Client: What is the target, and where does the binder sit?

Consultant: It is GltC, an HTH-type transcriptional regulator from Eubacteriales, possibly just one domain. The site spans helices, strands and neighboring loops. The structures and outcomes discussed here come from a structural model, so they are plausible predictions that no measurement has verified.

Client: The target sequence is: MNLNQLHYFSKLAEVEHYTKAAEELKISQPSLSHAIGSLEKELGTRLFKKHGRGVVLTKYGKLFKEYVDNARYSLDTGGKKVRTMTGQTEGVIELAYIYTLGSVFVPQLVSDFLRTHEELKVHFRFTVGNTSEIIQGLKEERFDIGFCSMTERENDIHLMIA

The starting design, a 77-residue minibinder, is: MKTLSERFLDHLFPGDRDEDGNPYIDAERYAALAAELAGLNIFYRDPDGNLMSVASPAEEDPAGRIRFRAVLLEAAR

A model of the two together, with the target as the first chain:
Amino acid sequence: MNLNQLHYFSKLAEVEHYTKAAEELKISQPSLSHAIGSLEKELGTRLFKKHGRGVVLTKYGKLFKEYVDNARYSLDTGGKKVRTMTGQTEGVIELAYIYTLGSVFVPQLVSDFLRTHEELKVHFRFTVGNTSEIIQGLKEERFDIGFCSMTERENDIHLMIA
Amino acid sequence: MKTLSERFLDHLFPGDRDEDGNPYIDAERYAALAAELAGLNIFYRDPDGNLMSVASPAEEDPAGRIRFRAVLLEAAR
């Protein structure tokens, strides 16, 4: 197995449709199907089963996805730590924010940052979500920075509050 | 050496941090941010991996700068 097959596996599990997942990955559907088939052959079992017009994970697919997610997280964390230790000037910032900041504040802030730091090769990856989704993504280290509010319930669960 | 995310946060909060990690910002910069961030928090991970939050400033320091309060949300894994 290889990281490319695991990436394709994760995308298909999310999208649950071969043609649509292939379009999002910018590959042909036969290429996606071949990669998934090779992975299933190596593991000796089906990871997907037919469900309506699409596919869903089998019980073995759900088990495997749990470990794939952990492995990808571990590799991403290690890469970020190495880049931090070496003072990297290029990479990706995963920025999450609530809807209301997407029209003016976030675009202006990002543009100002990029304009004043032209020596950096930084790409931003944007995610819009509600407060709960953003905090969960931060805890799971899917996001680097989040702009959202703080609810009283989350204050009680996670924080010392001033 | 700072991470890329820390450089981005320094763009929001240009200047030093106190012993507790609270960023300083001058009153003019604060007025601009307060208009944009009204009632919102900024969440980030520090270099040790701790999940942190910065909310609206709680106090003005003796030098006339406005201090944003940084709060530990979740310790590093």
């Amino acid at each position: 197995m290889n990281l490319n097959q695991l990436h394709y596996f994760s995308k298909l599990a999310e999208v649950e449709h071969y043609t649509k997942a292939a379009e999002e990955l910018k590959i042909s559907q036969p290429s996606l199907s071949h990669a998934i088939g090779s992975l299933e052959k190596e593991l000796g079992t089906r990871l997907f089963k037919k469900h309506g017009r699409g596919v869903v994970l089998t019980k073995y697919g759900k088990l495997f996805k749990e470990y794939v997610d952990n492995a990808r997280y571990s590799l991403d964390t290690g890469g970020k730590k190495v880049r931090t230790m070496t003072g990297q000037t290029e990479g990706v910032i995963e920025l999450a924010y609530i809807y209301t900041l997407g029209s003016v504040f976030v675009p202006q802030l990002v543009s100002d940052f990029l304009r004043t730091h032209e020596e950096l090769k930084v790409h931003f990856r944007f995610t819009v979500g509600n407060t709960s989704e953003i905090i969960q993504g931060l805890k799971e280290e899917r996001f680097d920075i989040g702009f959202c509010s703080m609810t009283e319930r989350e204050n009680d669960i996670h924080l010392m509050i001033a | 050496m700072k991470t890329l995310s820390e450089r981005f946060l320094d763009h929001l909060f240009p200047g030093d941090r106190d012993e507790d990690g609270n960023p300083y910002i001058d009153a003019e910069r604060y007025a601009a941010l307060a208009a944009e961030l009204a009632g919102l928090n900024i969440f980030y991970r520090d270099p040790d991996g701790n999940l942190m939050s910065v909310a609206s400033p709680a106090e003005e320091d003796p030098a006339g700068r406005i201090r944003f309060r940084a709060v530990l949300l979740e310790a590093a894994r």

All mutations are in the binder. What happens with F to Y at position 8?

Consultant: The variant ranks lower than the start. The binder's F8, in its first helix, fills a pocket formed by the target's L95, L109, V110, F113, F124, I145 and F147. Tyrosine yields no reliable pose, perhaps because burying its hydroxyl among nonpolar side chains is costly.

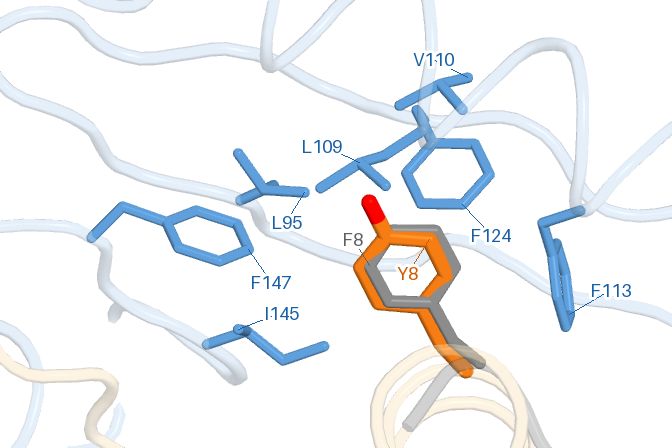
F to Y at position 8 near the target's L109, F113 and F147, with the old side chain gray, the new orange and target residues blue. Throughout, dashed lines are the polar contacts of just the one model drawn; only those that persist from model to model count as bonds in the text.

Client: What about R to Q at position 7, F to S at 8, E to K at 36 and L to I at 37?

Consultant: That combination is computed to be unfavorable. Originally, R7 lies against the target's F113 and L120, and E36 and L37 against its F105. The variant cannot be placed with confidence. Serine probably leaves the pocket underfilled, but any of the mutations could contribute.

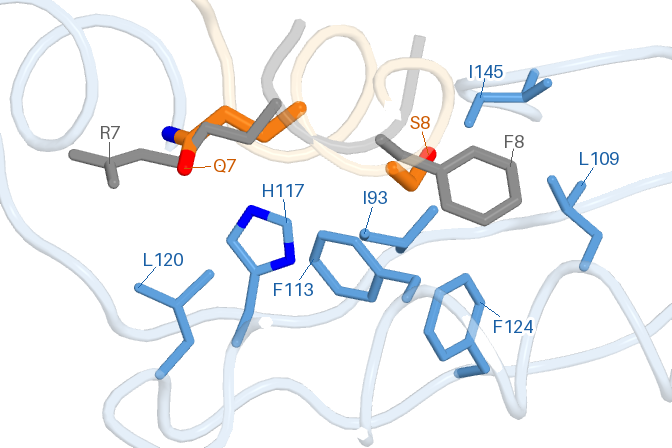
F to S at position 8 and R to Q at 7, with the target's L109, F113 and L120.

Client: And L to Y at position 33, G to A at 39 and A to G at 55?

Consultant: This ranks higher and becomes the running best. In a binder loop, L33 has no lasting contact, whereas tyrosine reaches the target's F105 and Q108 and hydrogen bonds to its D112. A ring with a hydroxyl suits such a partly polar surface. A39 adds a backbone hydrogen bond to the target's M150, which G55 grazes. The credit cannot be divided among them.

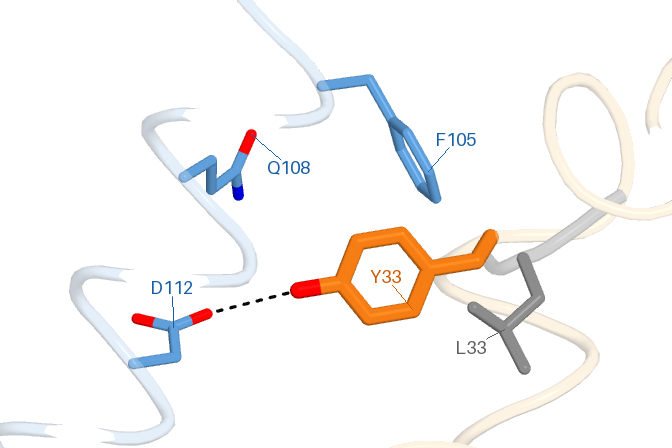
L to Y at position 33, with the target's F105, Q108 and D112.

Client: How does L to A at position 51 do?

Consultant: It ranks lower. The binder's L51, on a strand, only brushes the target's L138 and K139, and alanine still brushes L138. The binder's R45 trades polar partners, and its S56 leaves the target's M150. Leucine may support its neighbors, but the contacts give no clear explanation.

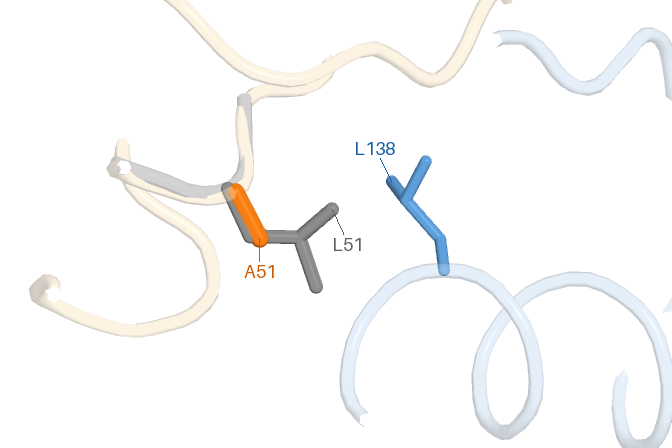
L to A at position 51 beside the target's L138, with the old binder overlaid on the new pose.

Client: Suppose we take F to S at position 8, N to D at 41 and L to F at 72.

Consultant: The result is computed to be strongly unfavorable, with no dependable pose. Serine again replaces the pocket-filling ring. Aspartate also puts a charge where N41 pairs with the backbone of the target's C148 and touches its M150. L72 has only a glancing contact to lose.

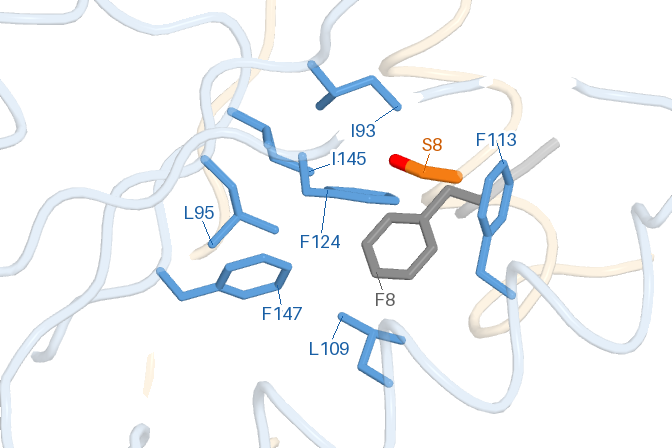
F to S at position 8, with the target's L109, F113, F124 and F147.

Client: What of A to V at position 39, L to Y at 40 and Y to R at 44?

Consultant: They rank far lower. V39 loses alanine's backbone hydrogen bond to the target's M150, possibly because a branched side chain fits poorly there. Y40 keeps leucine's contact with the target's L101 but exchanges F105 for C148. Position 44 is marginal before and after. No mutation is isolated.

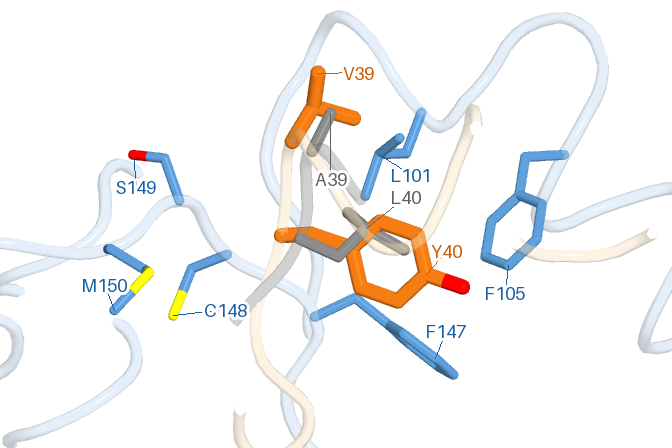
L to Y at position 40 and A to V at 39, with the target's L101, F105, C148 and M150.

Client: And N to L at position 41?

Consultant: This mutation is computed to be favorable and joins the running best. Leucine, in the binder's second strand, keeps the backbone hydrogen bond to the target's C148 and extends packing from M150 to C148 and S149. A nonpolar side chain likely suits the cysteine and methionine better than an amide does. The gain comes even though the binder's Y33 loses its hydrogen bond.

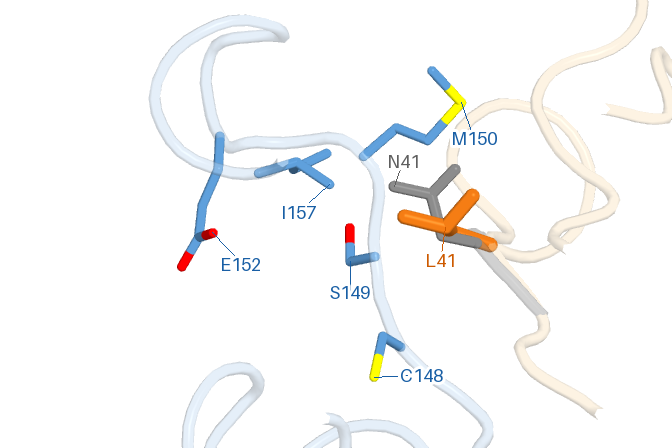
N to L at position 41, with the target's C148, S149 and M150.

Client: What about F to L at position 8, Y to M at 33, L to F at 37 and L to V at 73?

Consultant: The variant ranks lower. L8 stays in the pocket but gives up the target's L95, V110 and F147. M33 loses tyrosine's hold on the target's V104, F105 and Q108, and F37 loses a faint touch on F105. V73 still meets the target's I161. With two regions thinned together, neither can be singled out.

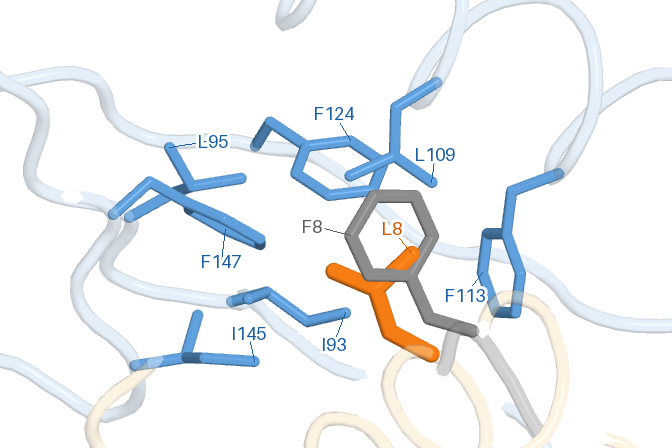
F to L at position 8, with the target's L109, F113, F124 and I145.

Client: Consider M to L at position 1, F to K at 8, Y to L at 33 and I to Y at 42.

Consultant: These rank far lower, and no trustworthy pose emerges. Lysine's charge in the nonpolar pocket is a likely cause. However, the variant also removes the Y33 ring and alters M1 and I42, which rest on the target's G87 and F147, respectively.

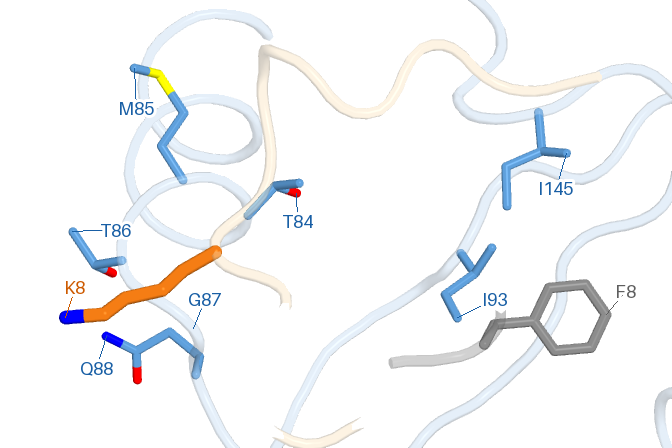
F to K at position 8, overlaid on the earlier design's pose, with the target's T84 to Q88, I93 and I145.

Client: What does S to A at position 5 do?

Consultant: The rank is essentially unchanged, so the running best stays. Both small side chains, in the binder's first helix, touch the target's I145. Some nearby contacts fade, but the hydroxyl appears dispensable.

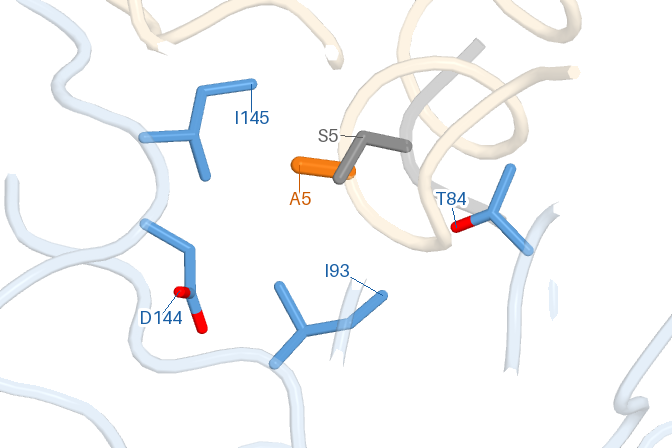
S to A at position 5, with the target's D144 and I145.

Client: And F to W at position 8, E to M at 36, I to L at 42 and Y to F at 44?

Consultant: The set is computed to be highly unfavorable, and its placement is uncertain. Tryptophan may be too large for the pocket. Yet E36 lies on the target's L101 and F105, and I42 on its F147, so those mutations could matter too.

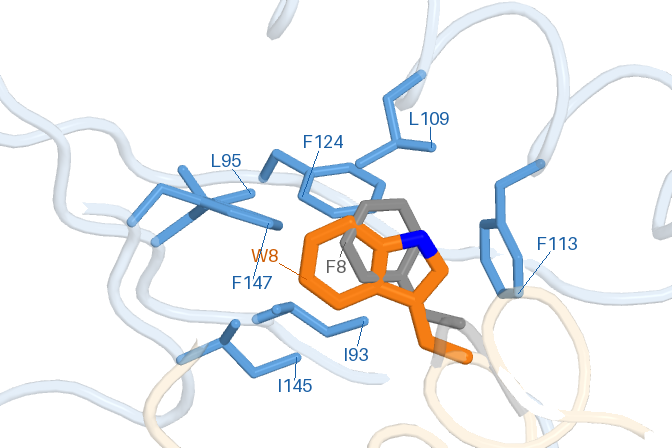
F to W at position 8, with the target's L95, L109, F113 and F147.

Client: How about F to I at position 8, F to Y at 43 and R to K at 45?

Consultant: This ranks far lower. I8 gains the target's I93 but loses L95, L109, V110 and F147, suggesting a poorer fit. On the binder's second strand, Y43 keeps its backbone bond to the target's G146 while trading I157 for T131. K45 forms a salt bridge with the target's E141 but drops arginine's bond to the K139 backbone. Any of these could contribute.

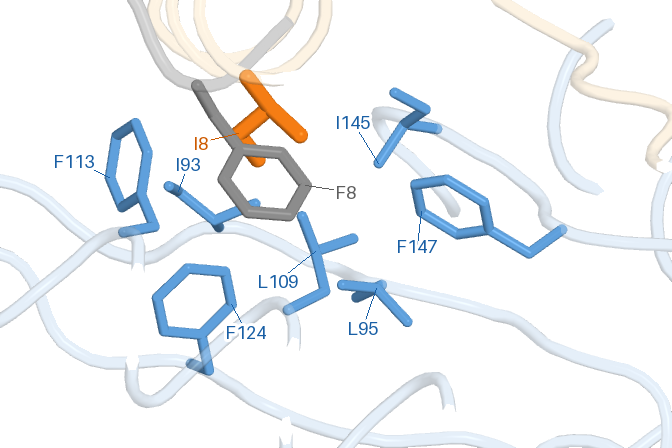
F to I at position 8, with the target's I93, F113, F124 and I145.

Client: What happens with S to A at position 5, F to L at 8, E to T at 36 and P to A at 47?

Consultant: The variant ranks higher, and all four mutations enter the running best. L8 lacks phenylalanine's reach to the target's L95 and V110, but this time retains F147 along with L109, F113, F124 and I145. A5 adds the target's D144, T36 keeps F105 while releasing L101, and A47 newly grazes T84. The binder's H11 also bonds to the target's F113 backbone. Leucine can evidently serve in the pocket, though the source of the gain is unclear.

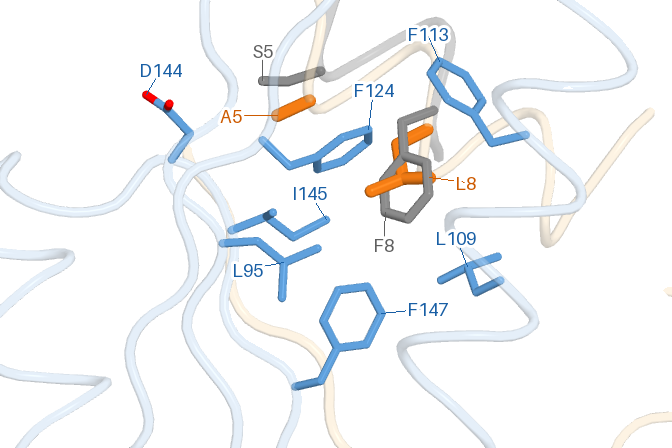
F to L at position 8 and S to A at 5, with the target's L109, F113, D144, I145 and F147.

Client: And A to E at position 32, A to E at 58 and A to Q at 70?

Consultant: They are computed to be about neutral and are not kept. A32 just skims the target's Q108, and glutamate loses that touch. Positions 58 and 70 have no persistent target contact either way, which probably explains their tolerance.

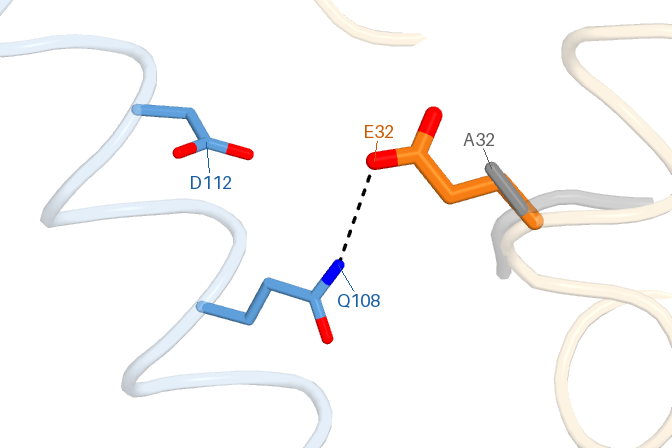
A to E at position 32, with the target's Q108 and D112.

Client: What of L to F at position 4, L to V at 37, L to I at 40 and L to M at 73?

Consultant: Together they rank lower. F4 keeps the target's I93 and V122 and exchanges G91 for T89, E90 and L120. V37 loosens from the target's F105, while I40 and M73 keep their partners. The binder's H11 loses its backbone bond, so the larger ring may shift the first helix, but the cause remains open.

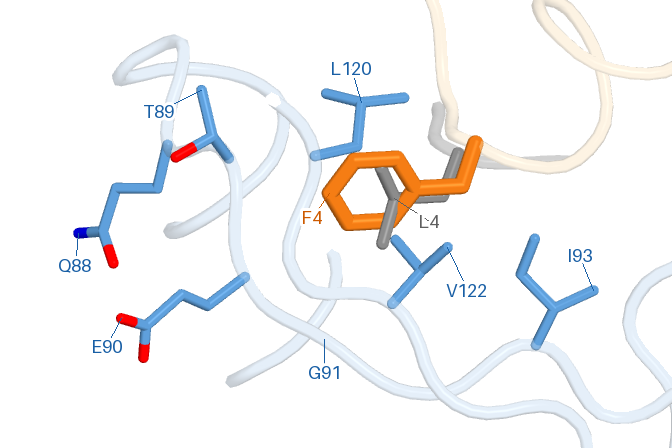
L to F at position 4, with the target's T89, I93, L120 and V122.

Client: Take A to Y at position 5, L to I at 8 and L to M at 73.

Consultant: That is computed to be very unfavorable. Y5 hydrogen bonds to the target's D144 but trades I145 for I93. I8 also gains I93, and again misses F147. M73 stays on the target's I161, while the binder's H11 loses its backbone bond and the target's H117. The new shapes may unseat the helix.

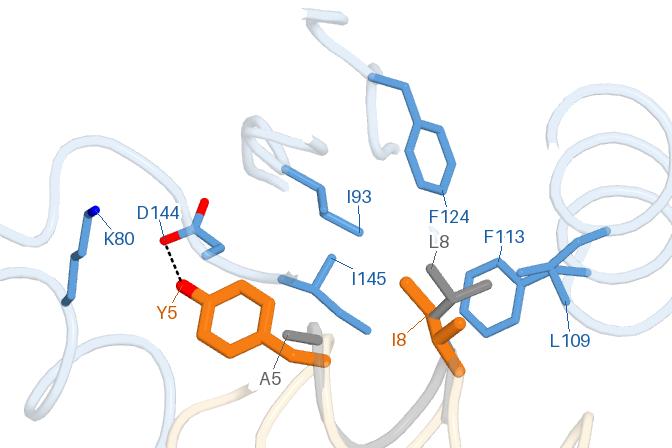
L to I at position 8 and A to Y at 5, with the target's I93, F113, D144 and I145.

Client: How about K to Q at position 2, H to L at 11, Y to F at 44 and L to W at 73?

Consultant: These rank lower. L11 gains the target's L109 but loses H117, and its side chain cannot replace histidine's hydrogen bond to the F113 backbone. Q2 drops a faint contact, F44 stays on the target's I145, and W73 adds its L159. The lost bond is a plausible but unproven cause.

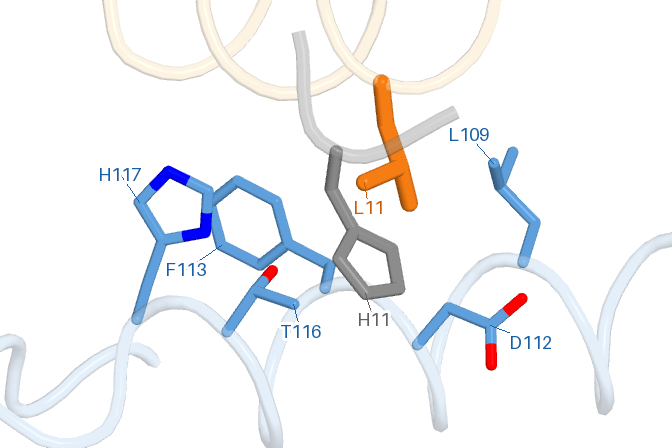
H to L at position 11, with the target's L109, D112, F113 and H117.

Client: And L to Y at position 8, Y to W at 44 and L to M at 51?

Consultant: The variant ranks far lower. Y8 keeps leucine's partners and adds the target's L95 and V110, but the binder's H11 and R7 lose contacts. W44 remains on the target's I145, and M51 settles against its L138. As with the lone tyrosine mutation, a buried hydroxyl may outweigh fuller packing.

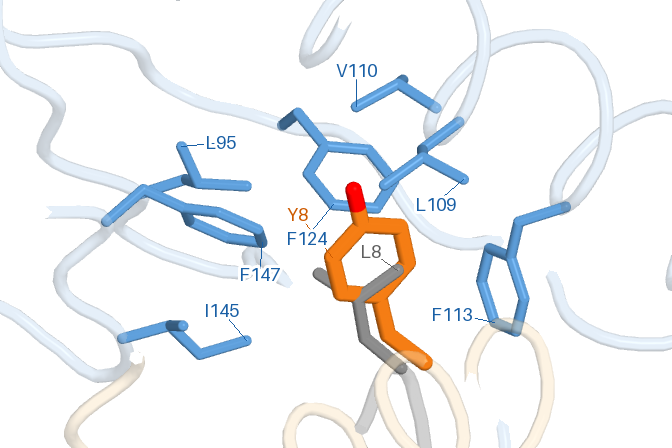
L to Y at position 8, with the target's L95, V110, F113 and F147.

Client: What about L to M at position 4, A to V at 5, H to N at 11 and I to H at 42?

Consultant: They are computed to be strongly unfavorable. M4 swaps the target's G91 for T89 and E90, and V5 keeps its partners. N11 hydrogen bonds to the target's T116 and D112 backbone in place of F113. H42 loses the target's I145, and the binder's L8 loses both I145 and F147. The new polar bonds apparently do not repay the lost nonpolar packing.

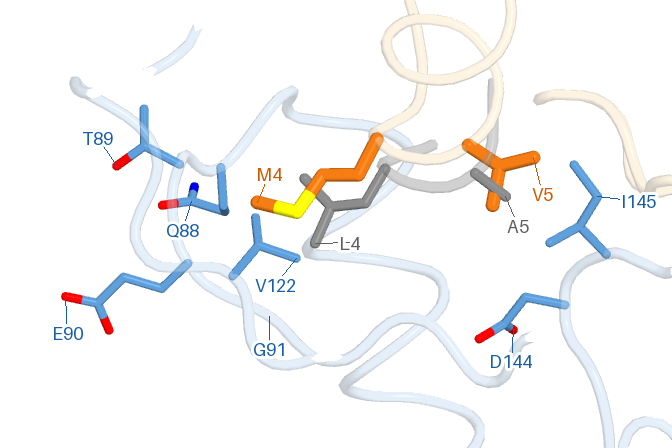
L to M at position 4 and A to V at 5, with the target's T89, V122, D144 and I145.

Client: Which design is best overall?

Consultant: The one completed by the mutations at positions 5, 8, 36 and 47, which also carries Y33, A39, L41 and G55. It ranks far higher than the start, with a confidently predicted interface.

Its sequence is: MKTLAERLLDHLFPGDRDEDGNPYIDAERYAAYAATLAALLIFYRDADGNLMSVGSPAEEDPAGRIRFRAVLLEAAR

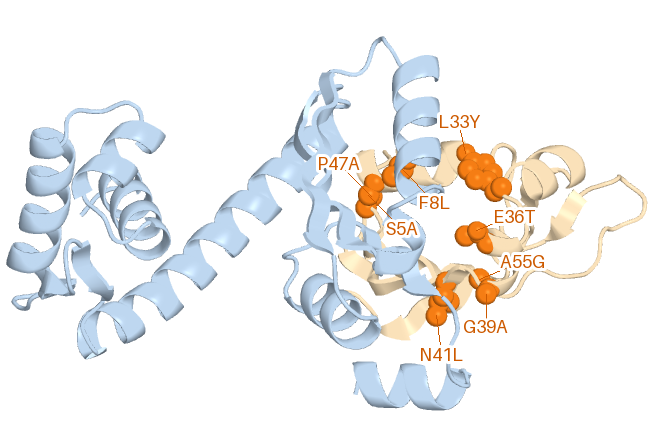
The final complex, with the target pale blue, the binder pale orange and side chains differing from the start as orange spheres.

Client: So what does this target want from a binder?

Consultant: The predictions favor a helix that places leucine or phenylalanine at position 8, in the target's pocket around L109, F113, F124, I145 and F147. Beside it, the best design has leucine at 4, a small residue at 5 and a hydrogen-bonding histidine at 11.

They also favor backbone pairing from the binder's A39, L41 and F43 to the target's M150, C148 and G146. Leucine at 41 has the clearest individual support. Nonpolar I42 and F43 add packing, R45 bonds to the target's backbone at L138 and K139, and Y33, T36, L37 and L40 cover the target's F105.

The predictions argue against tyrosine at position 8 and trimming L51 to alanine. Less certainly, since they appear only in combinations, avoid serine, lysine, tryptophan or isoleucine at 8, bulk at 5 or 39, and replacing Y33 or H11. Extra contacts alone do not ensure stronger predicted binding.